Fitting a nanobody to a PepSY domain

A surface rich in charged residues poses a chemical problem for any binder. Its side chains are well solvated, and covering them costs interactions with water that the new interface has to repay through hydrogen bonds, ion pairs or buried nonpolar surface. Our target, a PepSY domain-containing protein from Neisseria gonorrhoeae, has many such residues, and our binder is a nanobody of 126 residues.

The target sequence is: KTIKKQKKTPRPTPKKAAWARVGGKITDIDLEHDDGRPHYDVEIVKNGQEYKVVVDARTGRVISSRRDD

The starting nanobody is: EVQLVESGGGLVQAGDSLRLSCTASGRLSSDYLVAWFRQAPGKEREFVSVILWGDGTSDYADSVRGRFSISADSAKNTVYLQMNSLKPEDTAVYYCAVGDLDNLDDPEDPDAYDHWGQGTQVTVSS

This is the structural model for those sequences.
């Protein structure tokens, strides 16, 4: 039982939101909730470059995306 | 259960254009990826292009980028692959495939896709 079962309102999944922003191969996804605004950190590799996409867990909207070097 | 039917293949000359169609039976979720792969004789299936059904975000293999264009028509439940400036190296059977983005990590991996069409032959002569 490794998947966190959180009840959420209908919204884009973190993978869909991140892929729609950047594309590529999703290599990791973590749920973070340290600051009262839970979010997913989605890591993507595209064209040999790593990206981190932050998705609001409540709304499913992308908060930020950036290239990680 | 989604069934996929490709059409539009044929014999053409180098430099010609051709448009392939992939029509799905049943409803496609906005989370589905629809991808084109191709397989030349004696080779493994190779990623060509992919589109996210819901919002139309797309990607391409480097070998076809700039020459091929993928699009979707939700009213017809169909994905198109417009192939311009065709080369003999594009000769292959072209397959469409559908997978759920929530259940896959690598859209370029054919093993990530759940449903496949029968394929349509594209032959490009010089």

All structures here are modelled, and every effect on binding comes from computation, with no experiment behind it. Residues are numbered sequentially along each chain, without an antibody numbering scheme. Mutations are always in the binder, and each variant is built from and compared with the reference, the best design so far. The first reference is the starting nanobody, which the model cannot place reliably on the target.

L52A+S58K+L101V+D106Y is predicted to make the binder less sticky toward the target. The mutations shrink leucines in CDR2 and CDR3, add a positive charge to CDR2 and replace a CDR3 acid with an aromatic ring. Neither design docks convincingly, so contacts cannot explain the decline, and the starting sequence remains the reference.

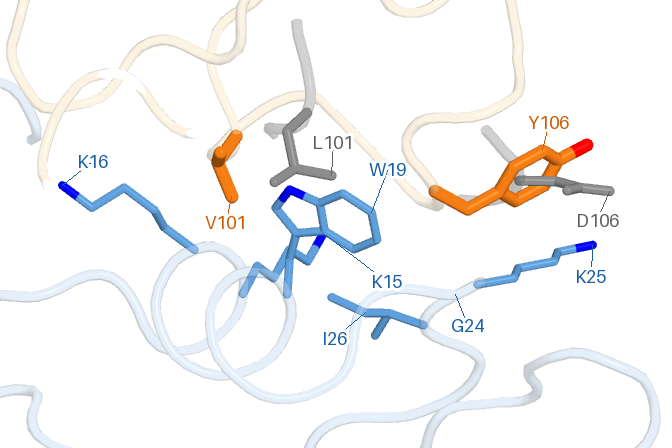
L101V and D106Y near target Lys15, Lys16, Trp19 and Lys25, with old side chains gray, new ones orange and target residues blue. Throughout, dashed lines are the polar contacts of just the one model drawn; only those that persist from model to model count as bonds in the text.

The S30R+V50N variant is modelled as a worse binder than the reference. It puts a cation in CDR1 and a polar amide in place of a hydrophobic CDR2 side chain. Extra positive charge may suit a lysine-rich target poorly, but without a dependable binding geometry that is only a guess.

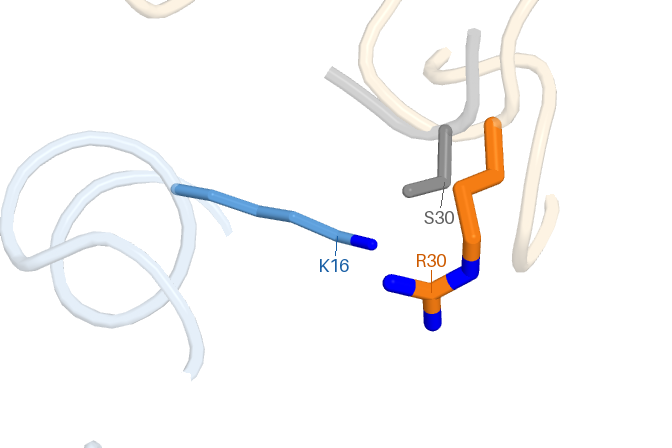
S30R shown with target Lys16.

With T57Y+D105F+D106S+D114E, predicted binding moves downward. Aromatic rings enter CDR2 and CDR3, while CDR3 loses two acids and has another lengthened. The placement stays uncertain, so added hydrophobic bulk has not settled the complex here.

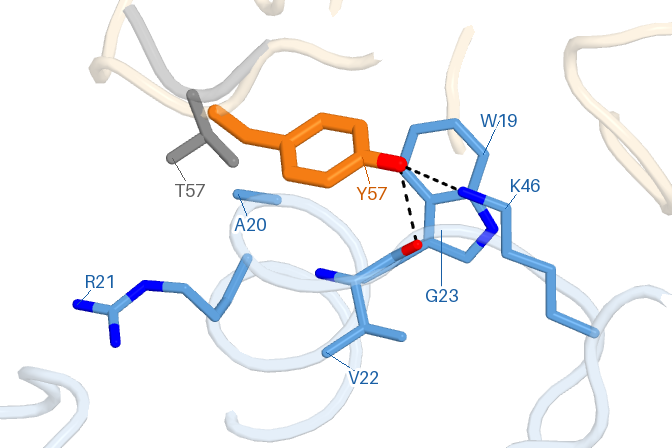
T57Y with target Trp19, Ala20 and Lys46, the old binder laid onto the new pose.

T57I+L104F+D105G+D106S is expected to be detrimental to binding. It removes a hydroxyl from CDR2, enlarges a CDR3 leucine and strips the neighboring carboxylates. Loss of Asp105 and Asp106 is shared with the previous variant, which is suggestive, but there are no reliable contacts to test the idea against.

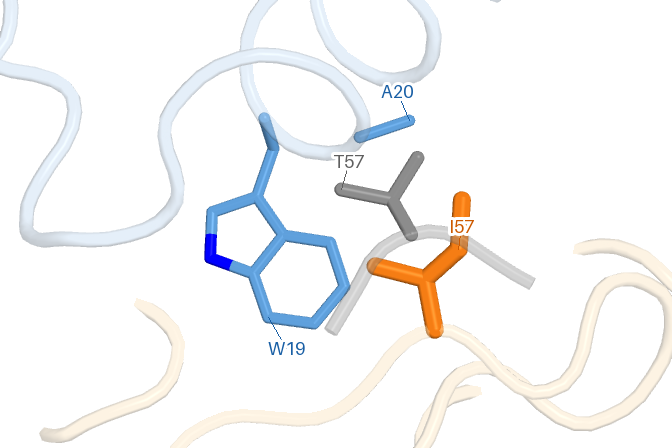
T57I shown with target Trp19 and Ala20.

For D102I, the computed change in binding is essentially nil. Trading this CDR3 acid for a branched hydrocarbon is chemically drastic, yet both designs lack a well-defined position on the target. A tie under those conditions says little about the residue, and the reference keeps Asp102.

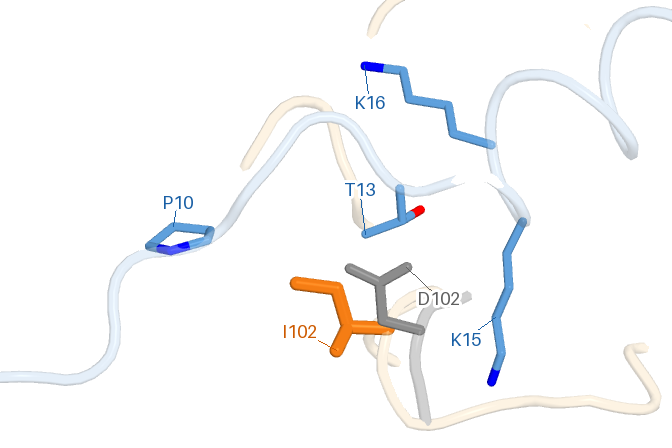
D102I shown with target Pro10, Thr13, Lys15 and Lys16.

For the L101I variant, the predicted strength of binding grows. Where the leucine design had no dependable placement, Ile101 in CDR3 now rests against Lys16 and Trp19 on a target helix. Isoleucine is an isomer of leucine, branched closer to the backbone, so the gain probably comes from shape or loop conformation. Both the tryptophan ring and the hydrocarbon stem of a lysine offer it nonpolar surface. This variant becomes the reference.

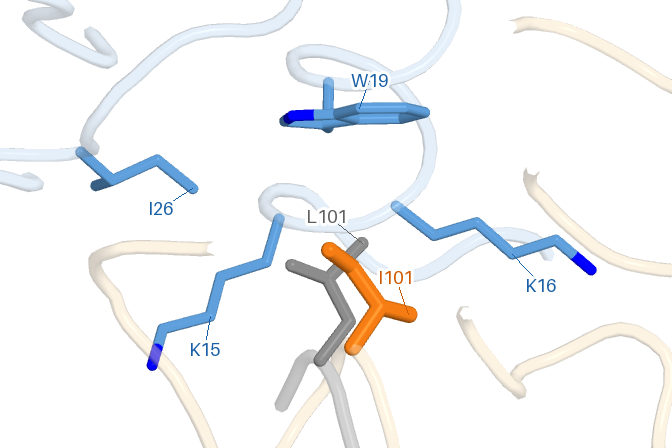
L101I shown with target Lys15, Lys16, Trp19 and Ile26.

L33G+T57K renders the binder far less sticky in the prediction. In the reference, Leu33 of CDR1 touches target Trp19, and Thr57 of CDR2 lies against target Trp19 and Ala20. Glycine removes one side chain altogether, and lysine brings a long, charged one to the same nonpolar patch. The complex loses its defined geometry, and either mutation could be responsible.

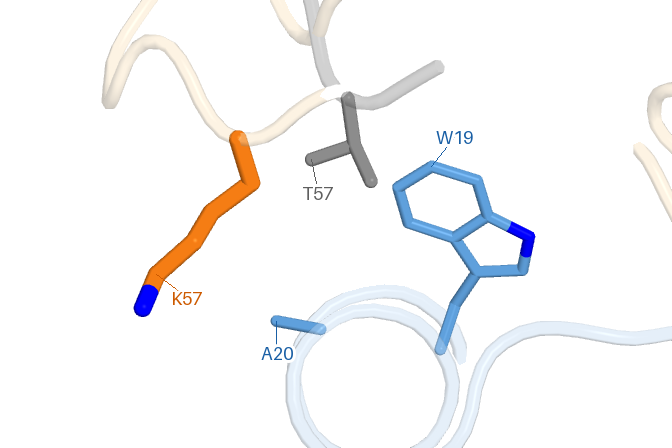
T57K shown with target Trp19 and Ala20.

The S58T+D59Y variant is predicted to be a far better binder than the reference. In CDR2, Asp59 had formed a salt bridge with target Lys46. Tyr59 gives that up and spreads across target Trp19, Gly23, Gly24 and Lys46. Glycines leave their backbone exposed, so a flat ring can approach closely, which plausibly outweighs an ion pair competing with water. Thr58 only grazes target Trp19 and Lys46, where serine made no lasting contact. That points toward the tyrosine, although the mutations are not tested separately.

Elsewhere, binder Asp55 gains contact with target Ala20, framework Arg65 with target Asn47, and Asp105 with target Ile26, while binder Pro107 leaves the tryptophan. Both mutations pass into the new reference.

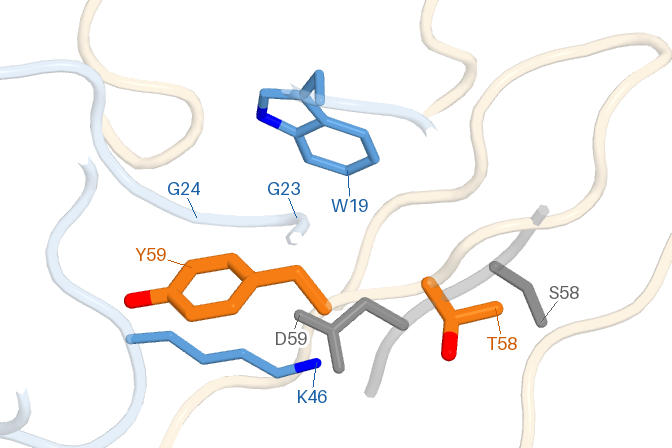
S58T and D59Y shown with target Trp19, Gly23, Gly24 and Lys46.

L33P sends predicted binding sharply downward. The leucine's contact with target Trp19 is lost, and so is any reliable placement of the binder. Proline is nonpolar, but it has less reach, restricts the backbone and lacks an amide hydrogen. This single mutation shows that the position matters, whether through direct packing or through the shape of CDR1.

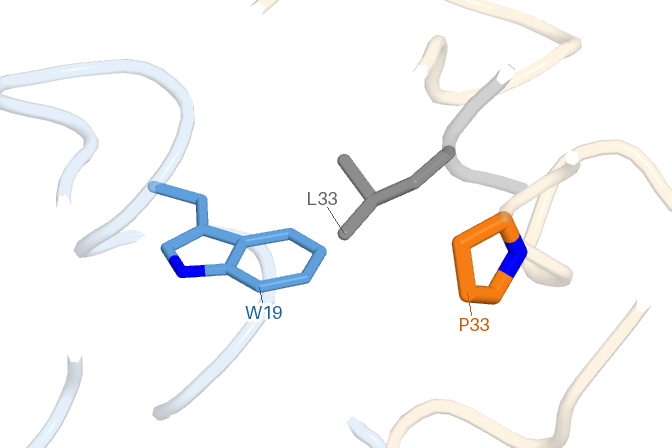
L33P shown with target Trp19.

Y59K+D106N is computed to be strongly detrimental. Lys59 still touches target Trp19 and hydrogen bonds to the backbone of target Ala20, but it abandons the glycines and Lys46 that the ring covered. In CDR3, Asn106 stays against target Lys25 without the charge that let aspartate form a salt bridge. Binder Ser30 also loses its hydrogen bond to target Lys16, and Leu52 and Asp55 leave target Ala20. New contacts from binder Leu52, Asp102 and Pro107 apparently do not compensate.

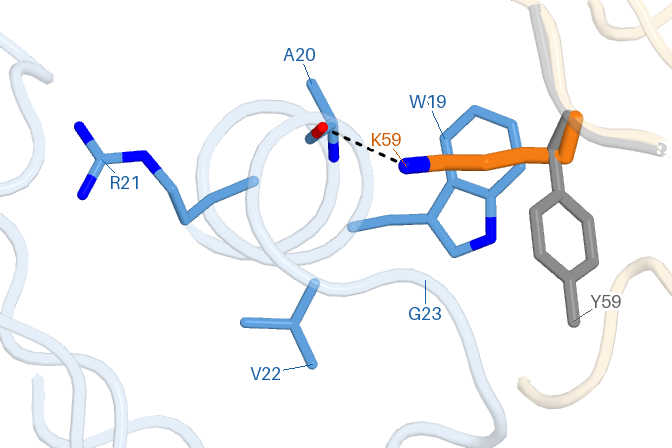
Y59K with target Trp19, Ala20 and Gly23, the old binder laid onto the new pose.

For S30W+D105E, the model gives a large decrease in binding. Trp30 leans on target Thr9 and Lys16, replacing the serine's hydrogen bond to that lysine, and neighboring binder Asp31 loses its salt bridge to the same residue. Glu105 keeps the main-chain hydrogen bond with target Ile26 but loses the aspartate's packing there and its salt bridge to target Lys15. Preserving a charge does not preserve its position. Polar contacts suffer in both loops, so the cost cannot be assigned to one mutation.

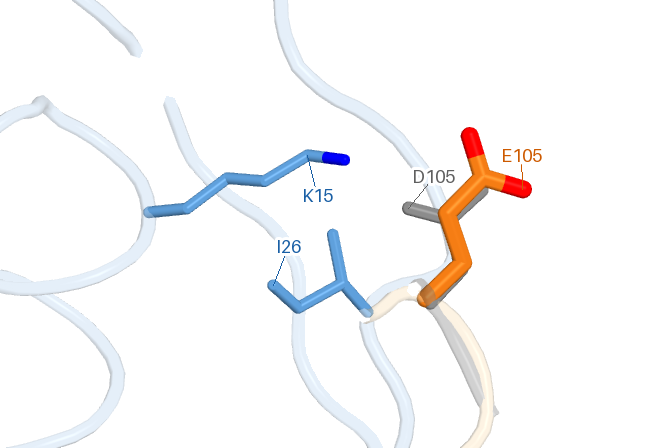
D105E shown with target Lys15 and Ile26.

For the V50F+D55Q variant, the expected strength of binding shrinks greatly. Phe50 touches target Trp19 as valine did, while Gln55 lies against target Lys16 instead of Ala20. Binder Pro107 reaches the tryptophan, but Thr57 loses it, Leu52 loses target Ala20, and Ser30 loses its bond to target Lys16. The larger ring may crowd an already fitted group of side chains, though the change at position 55 could also contribute.

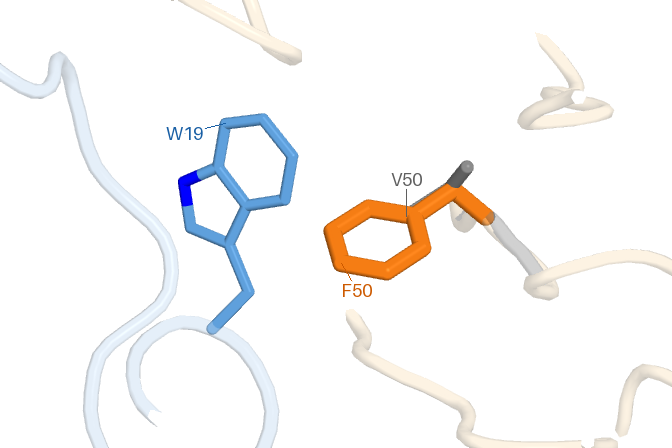
V50F with target Trp19, the old binder laid onto the new pose.

D106Y leaves the binder far less sticky according to the model. Asp106 both lay against target Lys25 and paired with its charge, and with tyrosine no trustworthy complex emerges. The asparagine, serine and tyrosine tried here earlier also removed the charge, and all came in variants that fared worse. A short acid therefore seems preferred, although the ring's bulk may add to this loss.

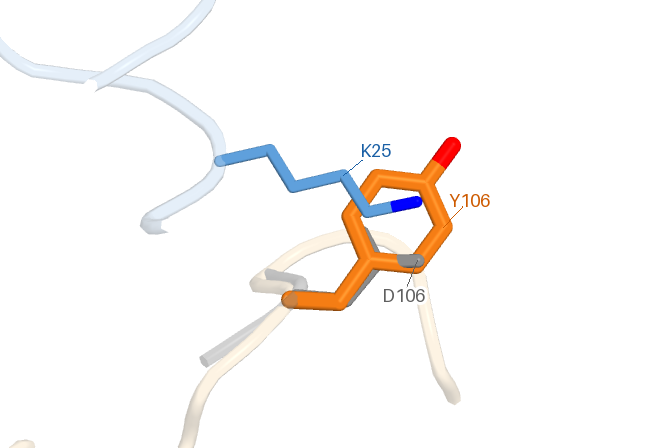
D106Y with target Lys25, the variant laid onto the earlier design's pose.

The L52F variant is modelled as a much worse binder than the reference. Leu52 in CDR2 fitted against target Trp19 and Ala20, whereas Phe52 meets Trp19 and Lys16, and the binder shifts. Binder Asp55 gains a salt bridge to target Lys16, Tyr59 a hydrogen bond to the backbone of target Gly24, and Ile101 a backbone hydrogen bond to target Lys15. CDR1 pays for this, as Ser30 and Asp31 release target Lys16 and Leu33 leaves the tryptophan. The ring appears too large for the original arrangement.

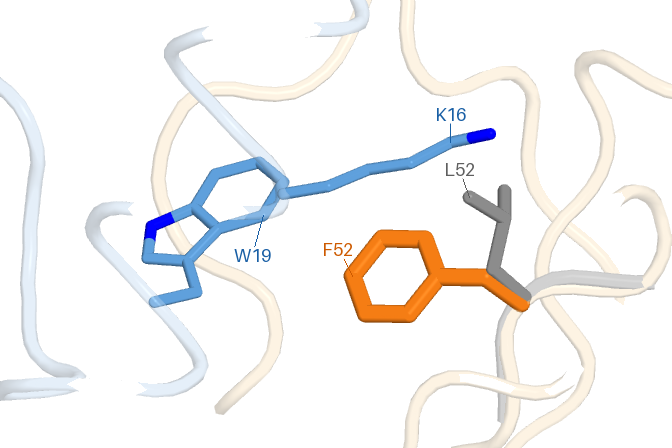
L52F with target Lys16 and Trp19, the old binder laid onto the new pose.

With V34I+D55E+L104V+D105N, predicted binding moves upward. Position 34 in CDR1 makes no lasting target contact before or after, and Glu55 touches target Ala20 as aspartate did. Val104 retains the backbone hydrogen bond to target Lys15. Asn105 replaces the salt bridge to that lysine with a hydrogen bond and keeps the main-chain link to target Ile26, though not the packing. Binder Asp102 adds a backbone hydrogen bond to target Lys15.

A charge at position 105 is evidently dispensable here, so the earlier glutamate may have been hindered by its length. These modest contact changes do not identify the source of the gain, and all four mutations enter the new reference.

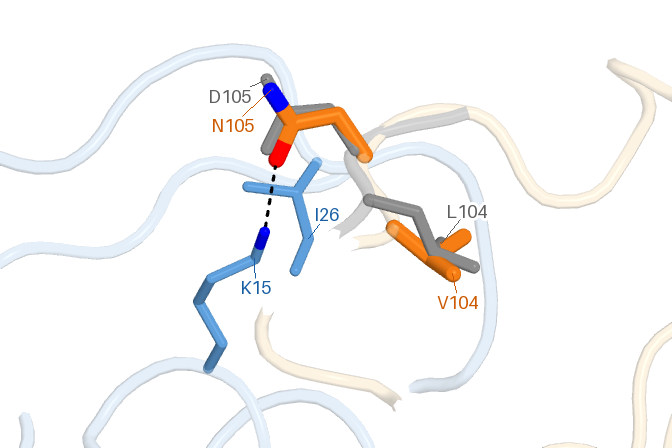
L104V and D105N shown with target Lys15 and Ile26.

T57I+V104I is predicted to be detrimental to binding. Ile57 preserves contact with target Trp19 and Ala20 but loses the hydrogen bond that threonine makes to the Ala20 backbone. Ile104 keeps its backbone bond to target Lys15. Binder Thr58 and Arg65 gain hydrogen bonds to target Lys46 and Asn47, respectively, and Asn105 touches target Ile26, yet the balance is unfavorable. The missing hydroxyl is a plausible cause, and tyrosine and lysine would not reproduce its position either, but no variant changes Thr57 alone.

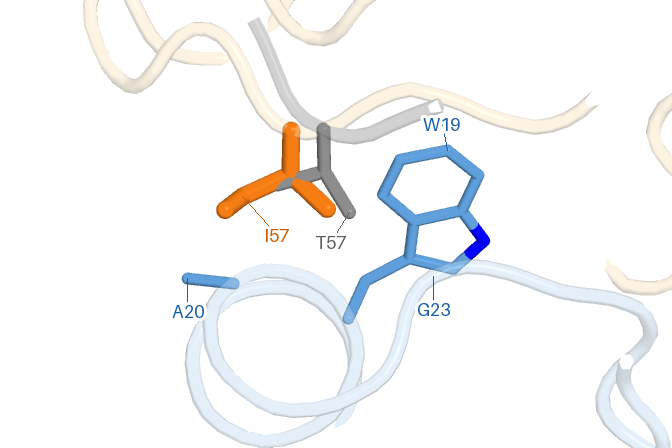
T57I shown with target Trp19, Ala20 and Gly23.

For L33A+Y59S, the computed change is a large decrease in binding. Both mutations shorten side chains that touched target Trp19, and serine cannot span the surface that tyrosine covered from the glycines to target Lys46. The model no longer finds a convincing complex. This fits the earlier losses at both positions without separating their contributions.

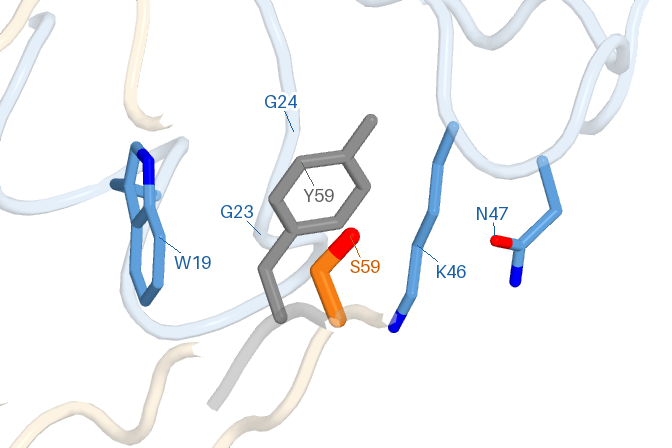
Y59S shown with target Trp19, Gly23, Gly24 and Lys46.

For the P107S variant, the predicted strength of binding shrinks. Pro107 in CDR3 rests against target Gly24 and Lys25, and serine exchanges that packing for a hydrogen bond to the Gly24 backbone. The new bond probably repays neither the lost nonpolar contact nor the added freedom of the loop. The reference keeps its proline.

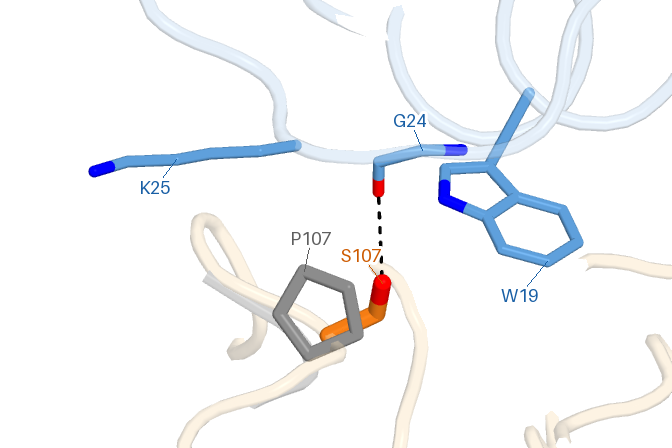
P107S shown with target Trp19, Gly24 and Lys25.

The best design overall carries V34I+D55E+S58T+D59Y+L101I+L104V+D105N. It is predicted to bind far better than the start, and its interface is modelled with confidence.

Its sequence is: EVQLVESGGGLVQAGDSLRLSCTASGRLSSDYLIAWFRQAPGKEREFVSVILWGEGTTYYADSVRGRFSISADSAKNTVYLQMNSLKPEDTAVYYCAVGDIDNVNDPEDPDAYDHWGQGTQVTVSS

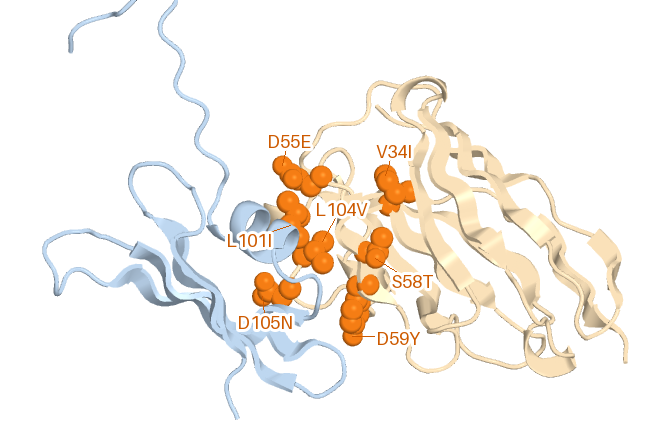
The whole final complex, with the target pale blue, the binder pale orange and side chains that differ from the start as orange spheres.

The predictions favor a binder that surrounds target Trp19 with closely fitted side chains. Leu33, Val50, Leu52 and Ile101 supply medium-sized aliphatic groups, Thr57 combines packing with a hydrogen bond to the target Ala20 backbone, and Tyr59 extends an aromatic face over target Gly23 and Gly24 toward Lys46. Binder Glu55 and Arg65 add contacts at target Ala20 and Asn47.

Around that core, the model favors short polar partners for the target's lysines: Ser30 and Asp31 for Lys16, Asn105 for Lys15, and an acid, Asp106, for Lys25, with Pro107 packed alongside. CDR3 also uses its backbone, at positions 102 and 104 toward target Lys15 and at 105 toward target Ile26, while Asp102 hydrogen bonds to target Thr13.

The predictions argue most directly against proline at binder position 33, aromatic bulk at 52 or 106, and serine at 107. With less certainty, because the mutations come in combinations, they also discourage shrinking Leu33, replacing Thr57 or Tyr59, and enlarging residues 30, 50 or 105. On this target, a new hydrogen bond or salt bridge is not expected to help if it displaces the fit around the tryptophan.